# An antibody Fv against a Phd/YefM antitoxin

The starting design is an antibody Fv that sits against a helical face of a type II toxin-antitoxin system Phd/YefM family antitoxin. All structures and binding outcomes here are computed rather than measured.

Target sequence: MTSKTEINARLEFWREALKALRKAYLALLDGGVKSYTLKDRELTLLDMPSLMKEIKEAEQKVDELKALASGGSRRKAVAVIPRDW

Starting design: VH: EVQLQESGPSLVKPSQTLSLTCSVTGDSINGLVWSWIRKFPGNKLEYMGYITIDGLIEYHPSLKSRISITRDTSKNQHYLQLSSVTTEDTATYYCANYSQGYWGEGTLVTVSA VL: DIVLTQSPATLSVTPGDSVSLSCRASQSVGKDLHWYQQKSHESPRLLIKYVSQSLSGIPSRFSGSGSGTDFTLSINSVETEDFGMYFCQQRDDWPYTFGGGTKLEIK

Backbone model:
């Protein structure tokens, strides 16, 4: 069973991840950099399709966790646990 | 060279929706990130939000419940809607190409009864 | 929100003077700090992006420096067309924010 404290911690993690991914995406789109270092990854314009995919996946995680944090429905005795953390 | 032009009403009544259009023209640029920015009386600038060519959108947190930014790529236009306006929304509204720093001429919108 | 504090609010100078305009961020913005000029009855114009990268067509008398939280726009030998408002902007963290501006005016 996932506590509300754990849901909120996961939400904050994915919000920070989404923020970092969007910053990389906008920096590359801004036209002011030819590459962008995200942690230990160096990204270029060739990485934009995978970066956009990562952004959309992170957005989905945030949306799922927001629903759980706001009291989203849980089945009695068989709590639905998100497949991804 | 890219040219941006805002259009829409210059006077809006309180509680109505402010609707503006940004038309983009130019021979060589498809804007990748498009923004709406407003300048209040007293020279305070506020970055209201943006939309990217891939549909990524962010809105200023103070506007999030009232703002909508949309785009029609076939017309090279993007749009601002701001609902439930008050006199505090009186400002000059600019559209801008985020990455190149191109700005429209701006349009003064006055919210008054 | 990252607050950008510009100082001074007004700077009165004689053409030919060299000046420095300050922008201070409430937290580090790395090098994601940009400078705009707005003359009377005109739209803002981007002068310098990423602290020190001048846009094409910007006179060489404009230069930028700094990093982290402290940034400077320098104008060597101010010309009469330079009078107006100057804004710094950060794009490091959403929402993106502008400073309150420095008015450069003739003494």
């Amino acid at each position: 069973m996932t506590s509300k404290t754990e849901i909120n911690a996961r939400l904050e993690f994915w919000r920070e991840a989404l923020k970092a991914l969007r910053k990389a995406y906008l920096a590359l789109l801004d036209g002011g950099v030819k590459s962008y270092t995200l942690k230990d990854r160096e990204l270029t314009l060739l990485d934009m399709p995978s970066l956009m995919k990562e952004i959309k996946e992170a957005e989905q995680k945030v949306d799922e966790l927001k629903a759980l944090a706001s009291g989203g429905s849980r089945r009695k005795a068989v709590a639905v646990i998100p497949r991804d953390w | 060279e890219v040219q941006l032009q805002e259009s829409g009403p210059s006077l809006v009544k309180p509680s109505q929706t402010l609707s503006l259009t940004c038309s983009v023209t130019g021979d060589s640029i498809n804007g990748l990130v498009w923004s709406w920015i407003r300048k209040f009386p007293g020279n305070k600038l506020e970055y209201m939000g943006y939309i990217t060519i891939d549909g990524l959108i962010e809105y200023h947190p103070s506007l999030k419940s009232r703002i909508s930014i949309t785009r029609d790529t076939s017309k090279n236009q993007h749009y601002l809607q701001l609902s439930s306006v008050t006199t505090e929304d009186t400002a000059t509204y600019y559209c801008a190409n985020y990455s190149q720093g191109y700005w429209g001429e701006g349009t003064l919108v006055t919210v008054s009864a | 929100d990252i607050v950008l504090t510009q100082s001074p609010a007004t700077l009165s100078v004689t053409p030919g003077d060299s000046v420095s305009l300050s922008c201070r961020a409430s937290q580090s913005v790395g090098k994601d700090l940009h400078w705009y000029q707005q003359k009377s009855h005109e739209s803002p114009r981007l002068l310098i992006k990423y602290v020190s990268q001048s846009l094409s067509g910007i006179p060489s008398r404009f230069s930028g420096s700094g990093s982290g939280t402290d940034f400077t726009l320098s104008i060597n030998s101010v010309e009469t067309e330079d009078f107006g408002m100057y804004f710094c902007q950060q794009r490091d963290d959403w929402p993106y924010t502008f400073g309150g501006g420095t008015k450069l005016e003739i003494k």

HC and LC mark the binder's heavy and light chains, each numbered sequentially; residues without a prefix belong to the target.

HC L32, HC V33 and HC Y50 cover the hydrophobic patch formed by L26 and L29, while HC T52 and HC D54 hydrogen-bond to Y25. Salt bridges join HC E58 to R22, LC R91 to D30, LC D92 to K23 and LC D93 to K19. Each mutant is compared with the parent, the best design so far.

## HC Y98N

What happens when this CDR-H3 tyrosine becomes asparagine? Predicted binding is unchanged, and the parent stays. The ring lies against D30, which the smaller amide only grazes. HC V33 meanwhile trades L26 for D30. The tyrosine's packing seems dispensable here.

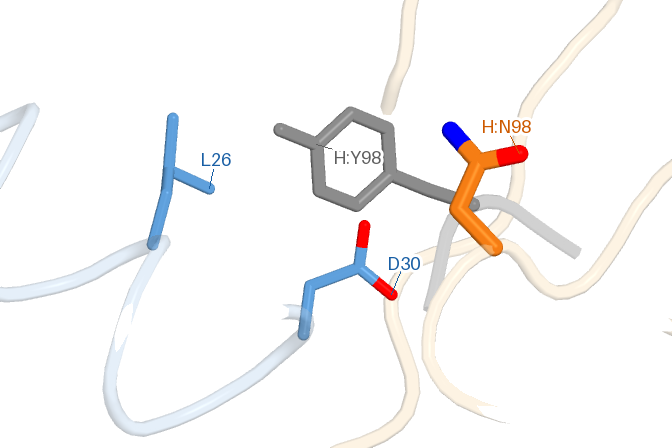
HC Y98N near L26 and D30, with the old side chain gray, the new one orange and target residues blue. These views use one predicted model apiece and draw its polar contacts as dashes; some don't hold up in repeat predictions, and the text doesn't count them.

## HC S99F

How does phenylalanine fare at the next CDR-H3 position? Predicted binding is about the same, so the edit is dropped. Serine meets only D30, whereas the ring also reaches L26 and L29. However, HC V33 loses L26 and HC Y98 loses D30, so the new packing may simply replace the old.

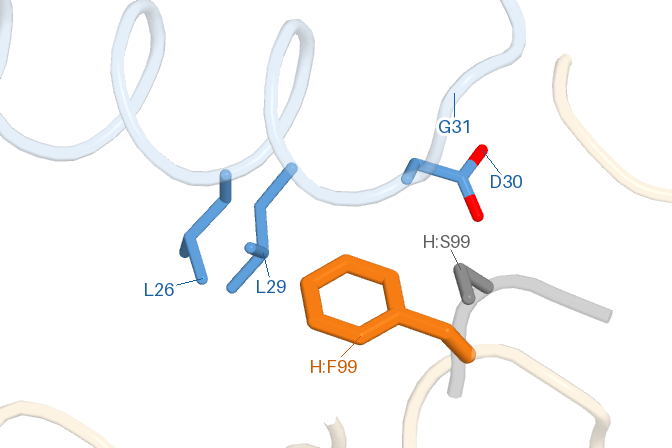
HC S99F near L26, L29, D30 and G31.

## HC L32K

What does a charge in place of this CDR-H1 leucine do? The mutant is a better predicted binder and becomes the parent. Lysine still rests on L29, plausibly through its hydrocarbon stem. The pose shifts: HC L56 reaches K56 and HC V33 reaches D30, but HC D54 leaves Y25, HC Y98 leaves D30, and HC E58 nears the like-charged E59. These mixed changes do not clearly explain the gain.

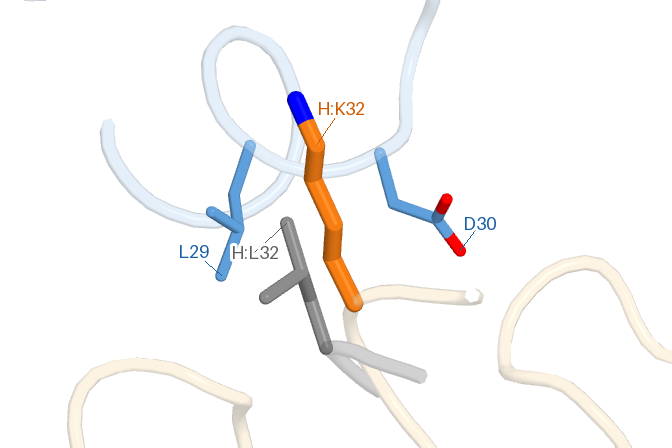
HC L32K near L29 and D30.

## HC K32M and LC R91D

What if that lysine becomes methionine while a CDR-L3 arginine becomes aspartate? Predicted binding is reduced, and neither edit is kept. Methionine only brushes L29, and LC position 91 skims K23 with either charge. HC I53 gains L29 and HC D54 regains its hydrogen bond to Y25. Looser packing at HC position 32 may contribute, but the charge reversal could also be responsible.

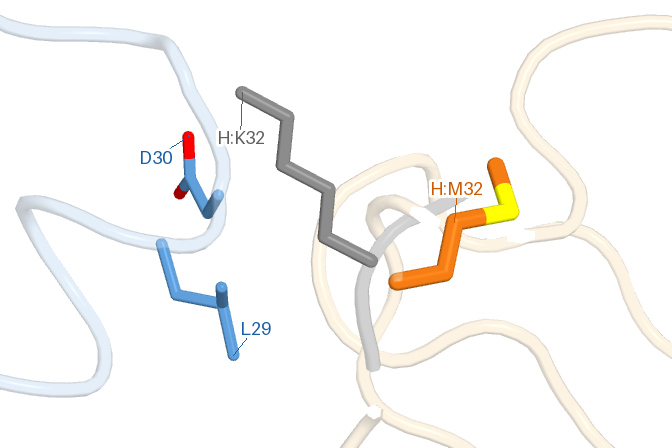
HC K32M near L29 and D30.

## HC V33A and HC T52P

How do alanine in CDR-H1 and proline in CDR-H2 fare together? The mutant is a far poorer predicted binder and is set aside. It cannot be placed reliably on the target. In the parent, valine covers L26, L29 and D30, while threonine hydrogen-bonds to Y25 and lies against Y25 and L29. Alanine offers less surface, and proline lacks a hydroxyl and constrains the backbone, so either could undermine the site.

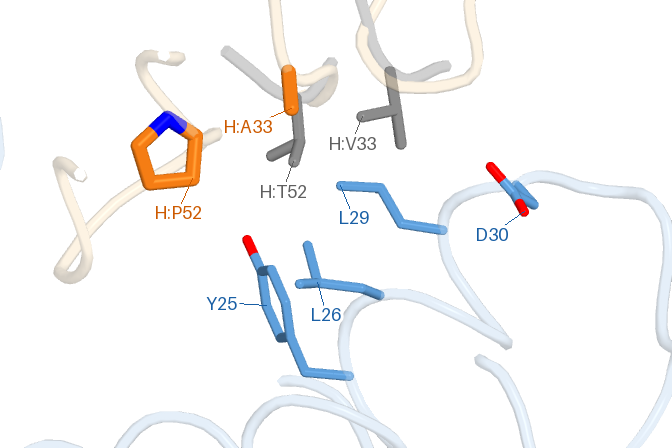
HC T52P and HC V33A near Y25, L26, L29 and D30.

## HC D54H and HC L56F

What comes of placing two rings in CDR-H2? Predicted binding is improved, and both edits carry forward. Aspartate touches only M52; histidine also packs against Y25 and hydrogen-bonds to it. Phenylalanine keeps leucine's contacts with Y25, I55 and K56 and adds M52. HC E58 also settles against R22, away from E59. Rings plausibly suit this largely nonpolar surface, though their separate contributions are unknown.

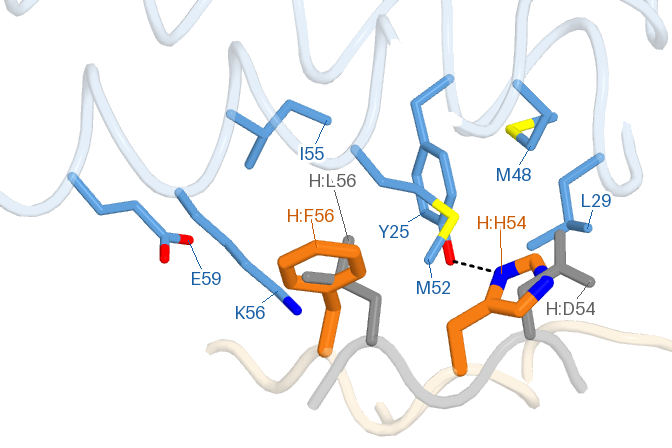
HC L56F and HC D54H near Y25, M52, I55 and K56.

## HC Y50V

What follows from exchanging this CDR-H2 tyrosine for valine? The result is a poorer predicted binder, so tyrosine stays. Its ring reaches L26, whereas valine makes no lasting contact. HC H54 also loses its packing on Y25, and HC F56 trades M52 for R22. The large side chain probably both covers L26 and supports the loop.

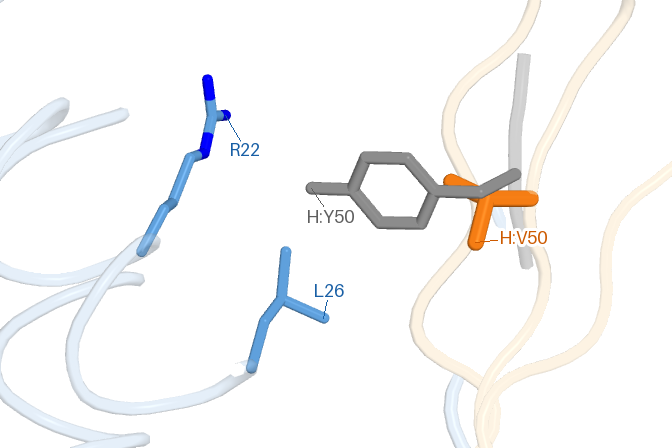
HC Y50V near R22 and L26.

## HC S99A and LC D32S

What is the effect of alanine in CDR-H3 with serine in CDR-L1? Predicted binding falls, and the parent stands. Alanine sits more closely against D30 than the old serine does, but LC position 32 gives up its salt bridge to K23. That lost charge pair is the likelier cause, although it is not tested alone.

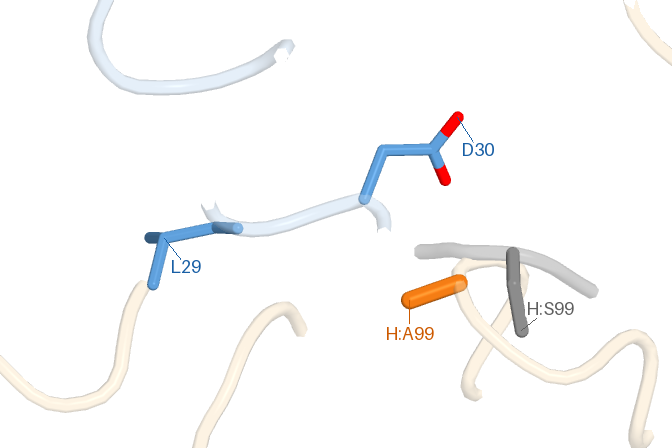
HC S99A near L29 and D30, with the old binder laid onto the new pose.

## LC D92E and LC D93E

Does lengthening two CDR-L3 acids matter? Predicted binding is essentially unchanged, and the aspartates remain. LC D92 bridges both K19 and K23, whereas LC E92 keeps only K23. LC E93 adds a salt bridge to the existing packing on K19. Both flexible lysines still find a partner, which may explain the tolerance.

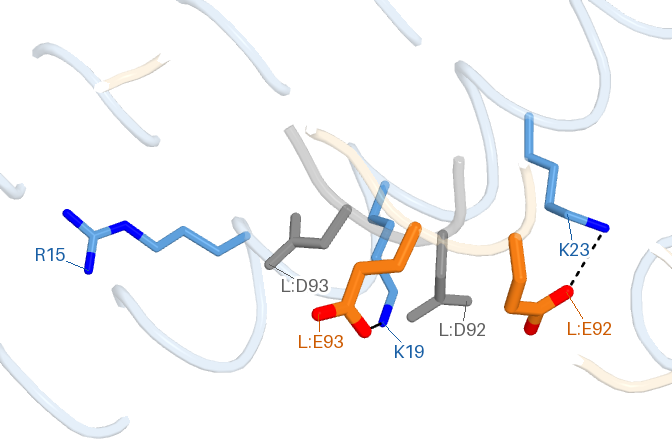
LC D92E and LC D93E near R15, K19 and K23.

## HC H54W

What happens when the CDR-H2 histidine grows to tryptophan? Predicted binding is sharply reduced, and histidine is retained. Tryptophan still lies against Y25 and M52 but makes no hydrogen bond. The pose moves, separating HC T52 from Y25 and HC V33 from L29. The larger ring seems to displace its neighbours.

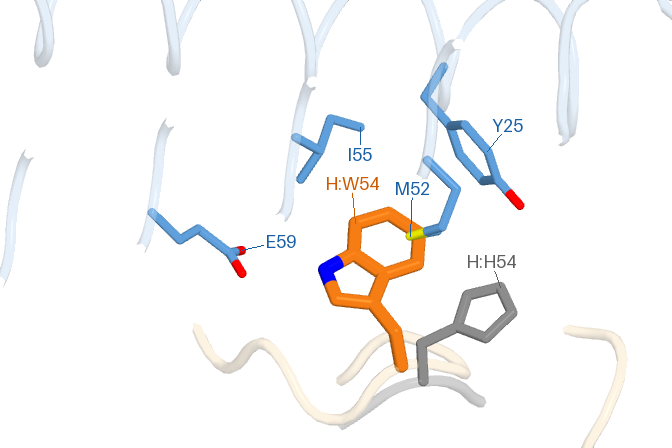
HC H54W near Y25, M52, I55 and E59, with the old binder laid onto the new pose.

## HC E58D and HC N97H

How does a shorter CDR-H2 acid fare alongside histidine in CDR-H3? This mutant is a poorer predicted binder and is not kept. Aspartate preserves the salt bridge to R22 but loses glutamate's packing there and sits near E59, inviting repulsion. Histidine loses asparagine's faint contact with D30, and HC H54 stops packing on Y25. Glutamate's reach may matter, though the edits are not separated.

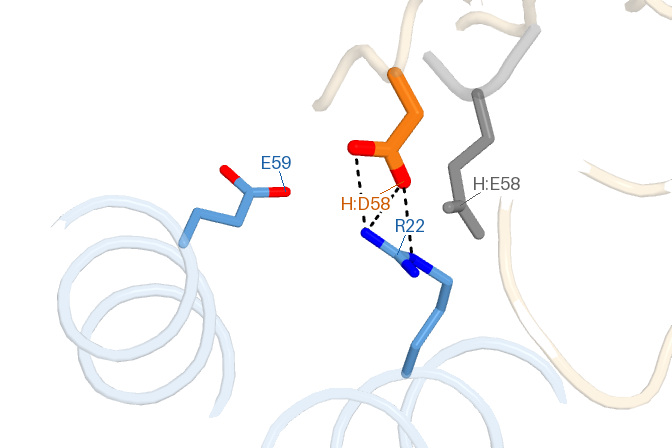
HC E58D near R22 and E59.

## HC H54N and LC D32R

What do asparagine in CDR-H2 and arginine in CDR-L1 do together? Predicted binding drops steeply, leaving the parent in place. Asparagine abandons Y25 and M52 to hydrogen-bond with E59, while arginine turns the salt bridge with K23 into a meeting of positive charges. In the shifted pose, HC T52 loses its hydrogen bond to Y25 and HC F56 loses its packing there. Either edit could account for the decline.

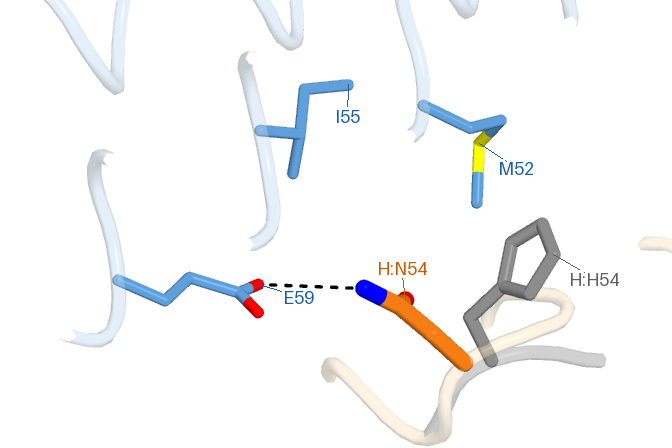
HC H54N near M52, I55 and E59, with the old binder laid onto the new pose.

## LC R91N and LC D93K

What if CDR-L3 loses an arginine and gains a lysine? Predicted binding holds roughly level, and the edits are dropped. The old residues graze K23 and lie against K19, respectively; neither replacement keeps a stable contact. These positions appear to contribute little in this parent.

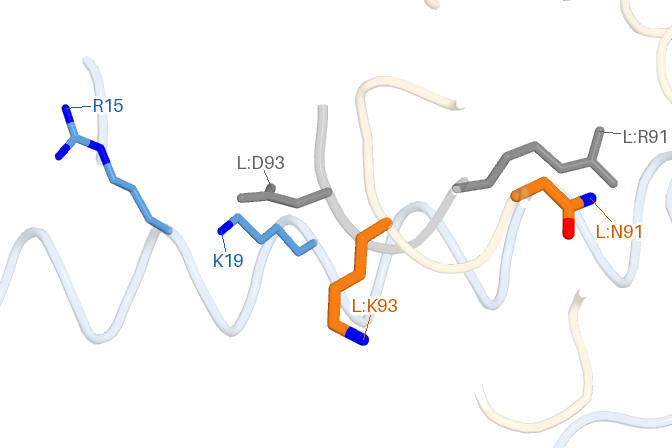
LC D93K and LC R91N near R15 and K19.

## HC I29D and LC Y96F

How does aspartate in CDR-H1 combine with phenylalanine in CDR-L3? The mutant is a better predicted binder and becomes the parent. HC position 29 has no persistent target contact before or after. Phenylalanine packs against L26, which tyrosine only brushes, and framework residue LC K49 gains a salt bridge to D30. HC I53 loses L29, and HC K64 nears the like-charged K66. Removing a hydroxyl beside a leucine plausibly helps, but the aspartate could act indirectly.

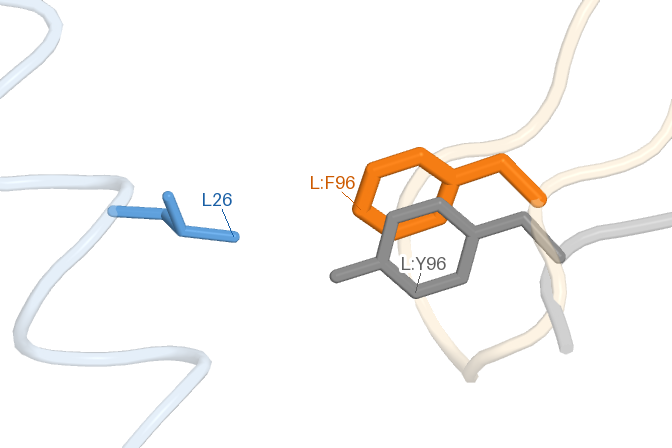
LC Y96F near L26.

## HC F56S and LC Y50F

What results from serine in CDR-H2 with phenylalanine in CDR-L2? Predicted binding is greatly reduced, and neither edit is kept. Serine stays against Y25 and hydrogen-bonds to it, but loses the ring's contacts with M52, I55 and K56. Without its hydroxyl, LC position 50 loses a hydrogen bond to D30, and LC D93 also loses its salt bridge to K19. Both nonpolar and polar losses may contribute.

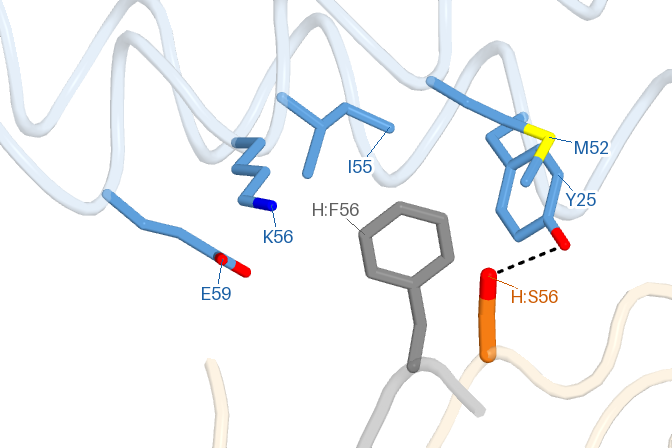
HC F56S near Y25, M52, I55, K56 and E59.

## What this target wants

The best design carries HC I29D, HC L32K, HC D54H, HC L56F and LC Y96F. It is a far better predicted binder than the start, with moderate confidence in its modelled interface.

Final design: VH: EVQLQESGPSLVKPSQTLSLTCSVTGDSDNGKVWSWIRKFPGNKLEYMGYITIHGFIEYHPSLKSRISITRDTSKNQHYLQLSSVTTEDTATYYCANYSQGYWGEGTLVTVSA VL: DIVLTQSPATLSVTPGDSVSLSCRASQSVGKDLHWYQQKSHESPRLLIKYVSQSLSGIPSRFSGSGSGTDFTLSINSVETEDFGMYFCQQRDDWPFTFGGGTKLEIK

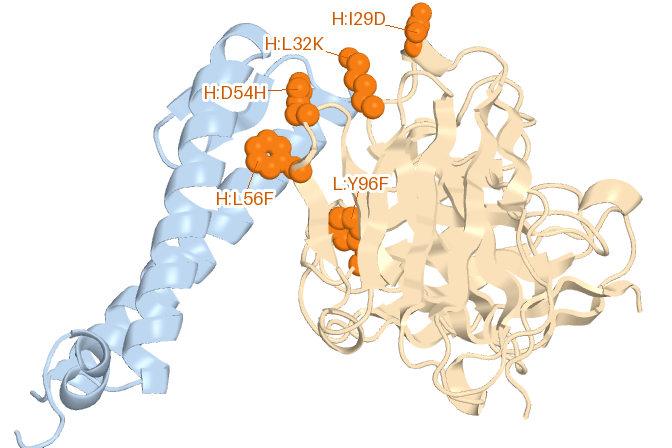
The final complex, with the target pale blue, the binder pale orange and side chains that differ from the start as orange spheres.

The predictions favor close packing over Y25, L26, L29 and M52. HC K32 and HC V33 cover L29, the aromatic HC Y50 and LC F96 cover L26, and HC F56 spans Y25, M52, I55 and K56. At Y25, they favor side chains that both pack and hydrogen-bond, namely HC T52 and the compact ring of HC H54.

Around this core, the favored designs offer acids to R22 and K23, through HC E58 and LC positions 32 and 92, while LC K49, LC Y50 and HC S99 give D30 polar partners. HC position 98 and LC position 93 appear more forgiving.

The predictions disfavor tryptophan at HC position 54 and valine at HC position 50. On the less certain evidence of paired edits, they also argue against shrinking HC positions 33, 56 or 58, placing proline at HC position 52, removing the hydroxyl of LC Y50, or taking the negative charge from LC position 32.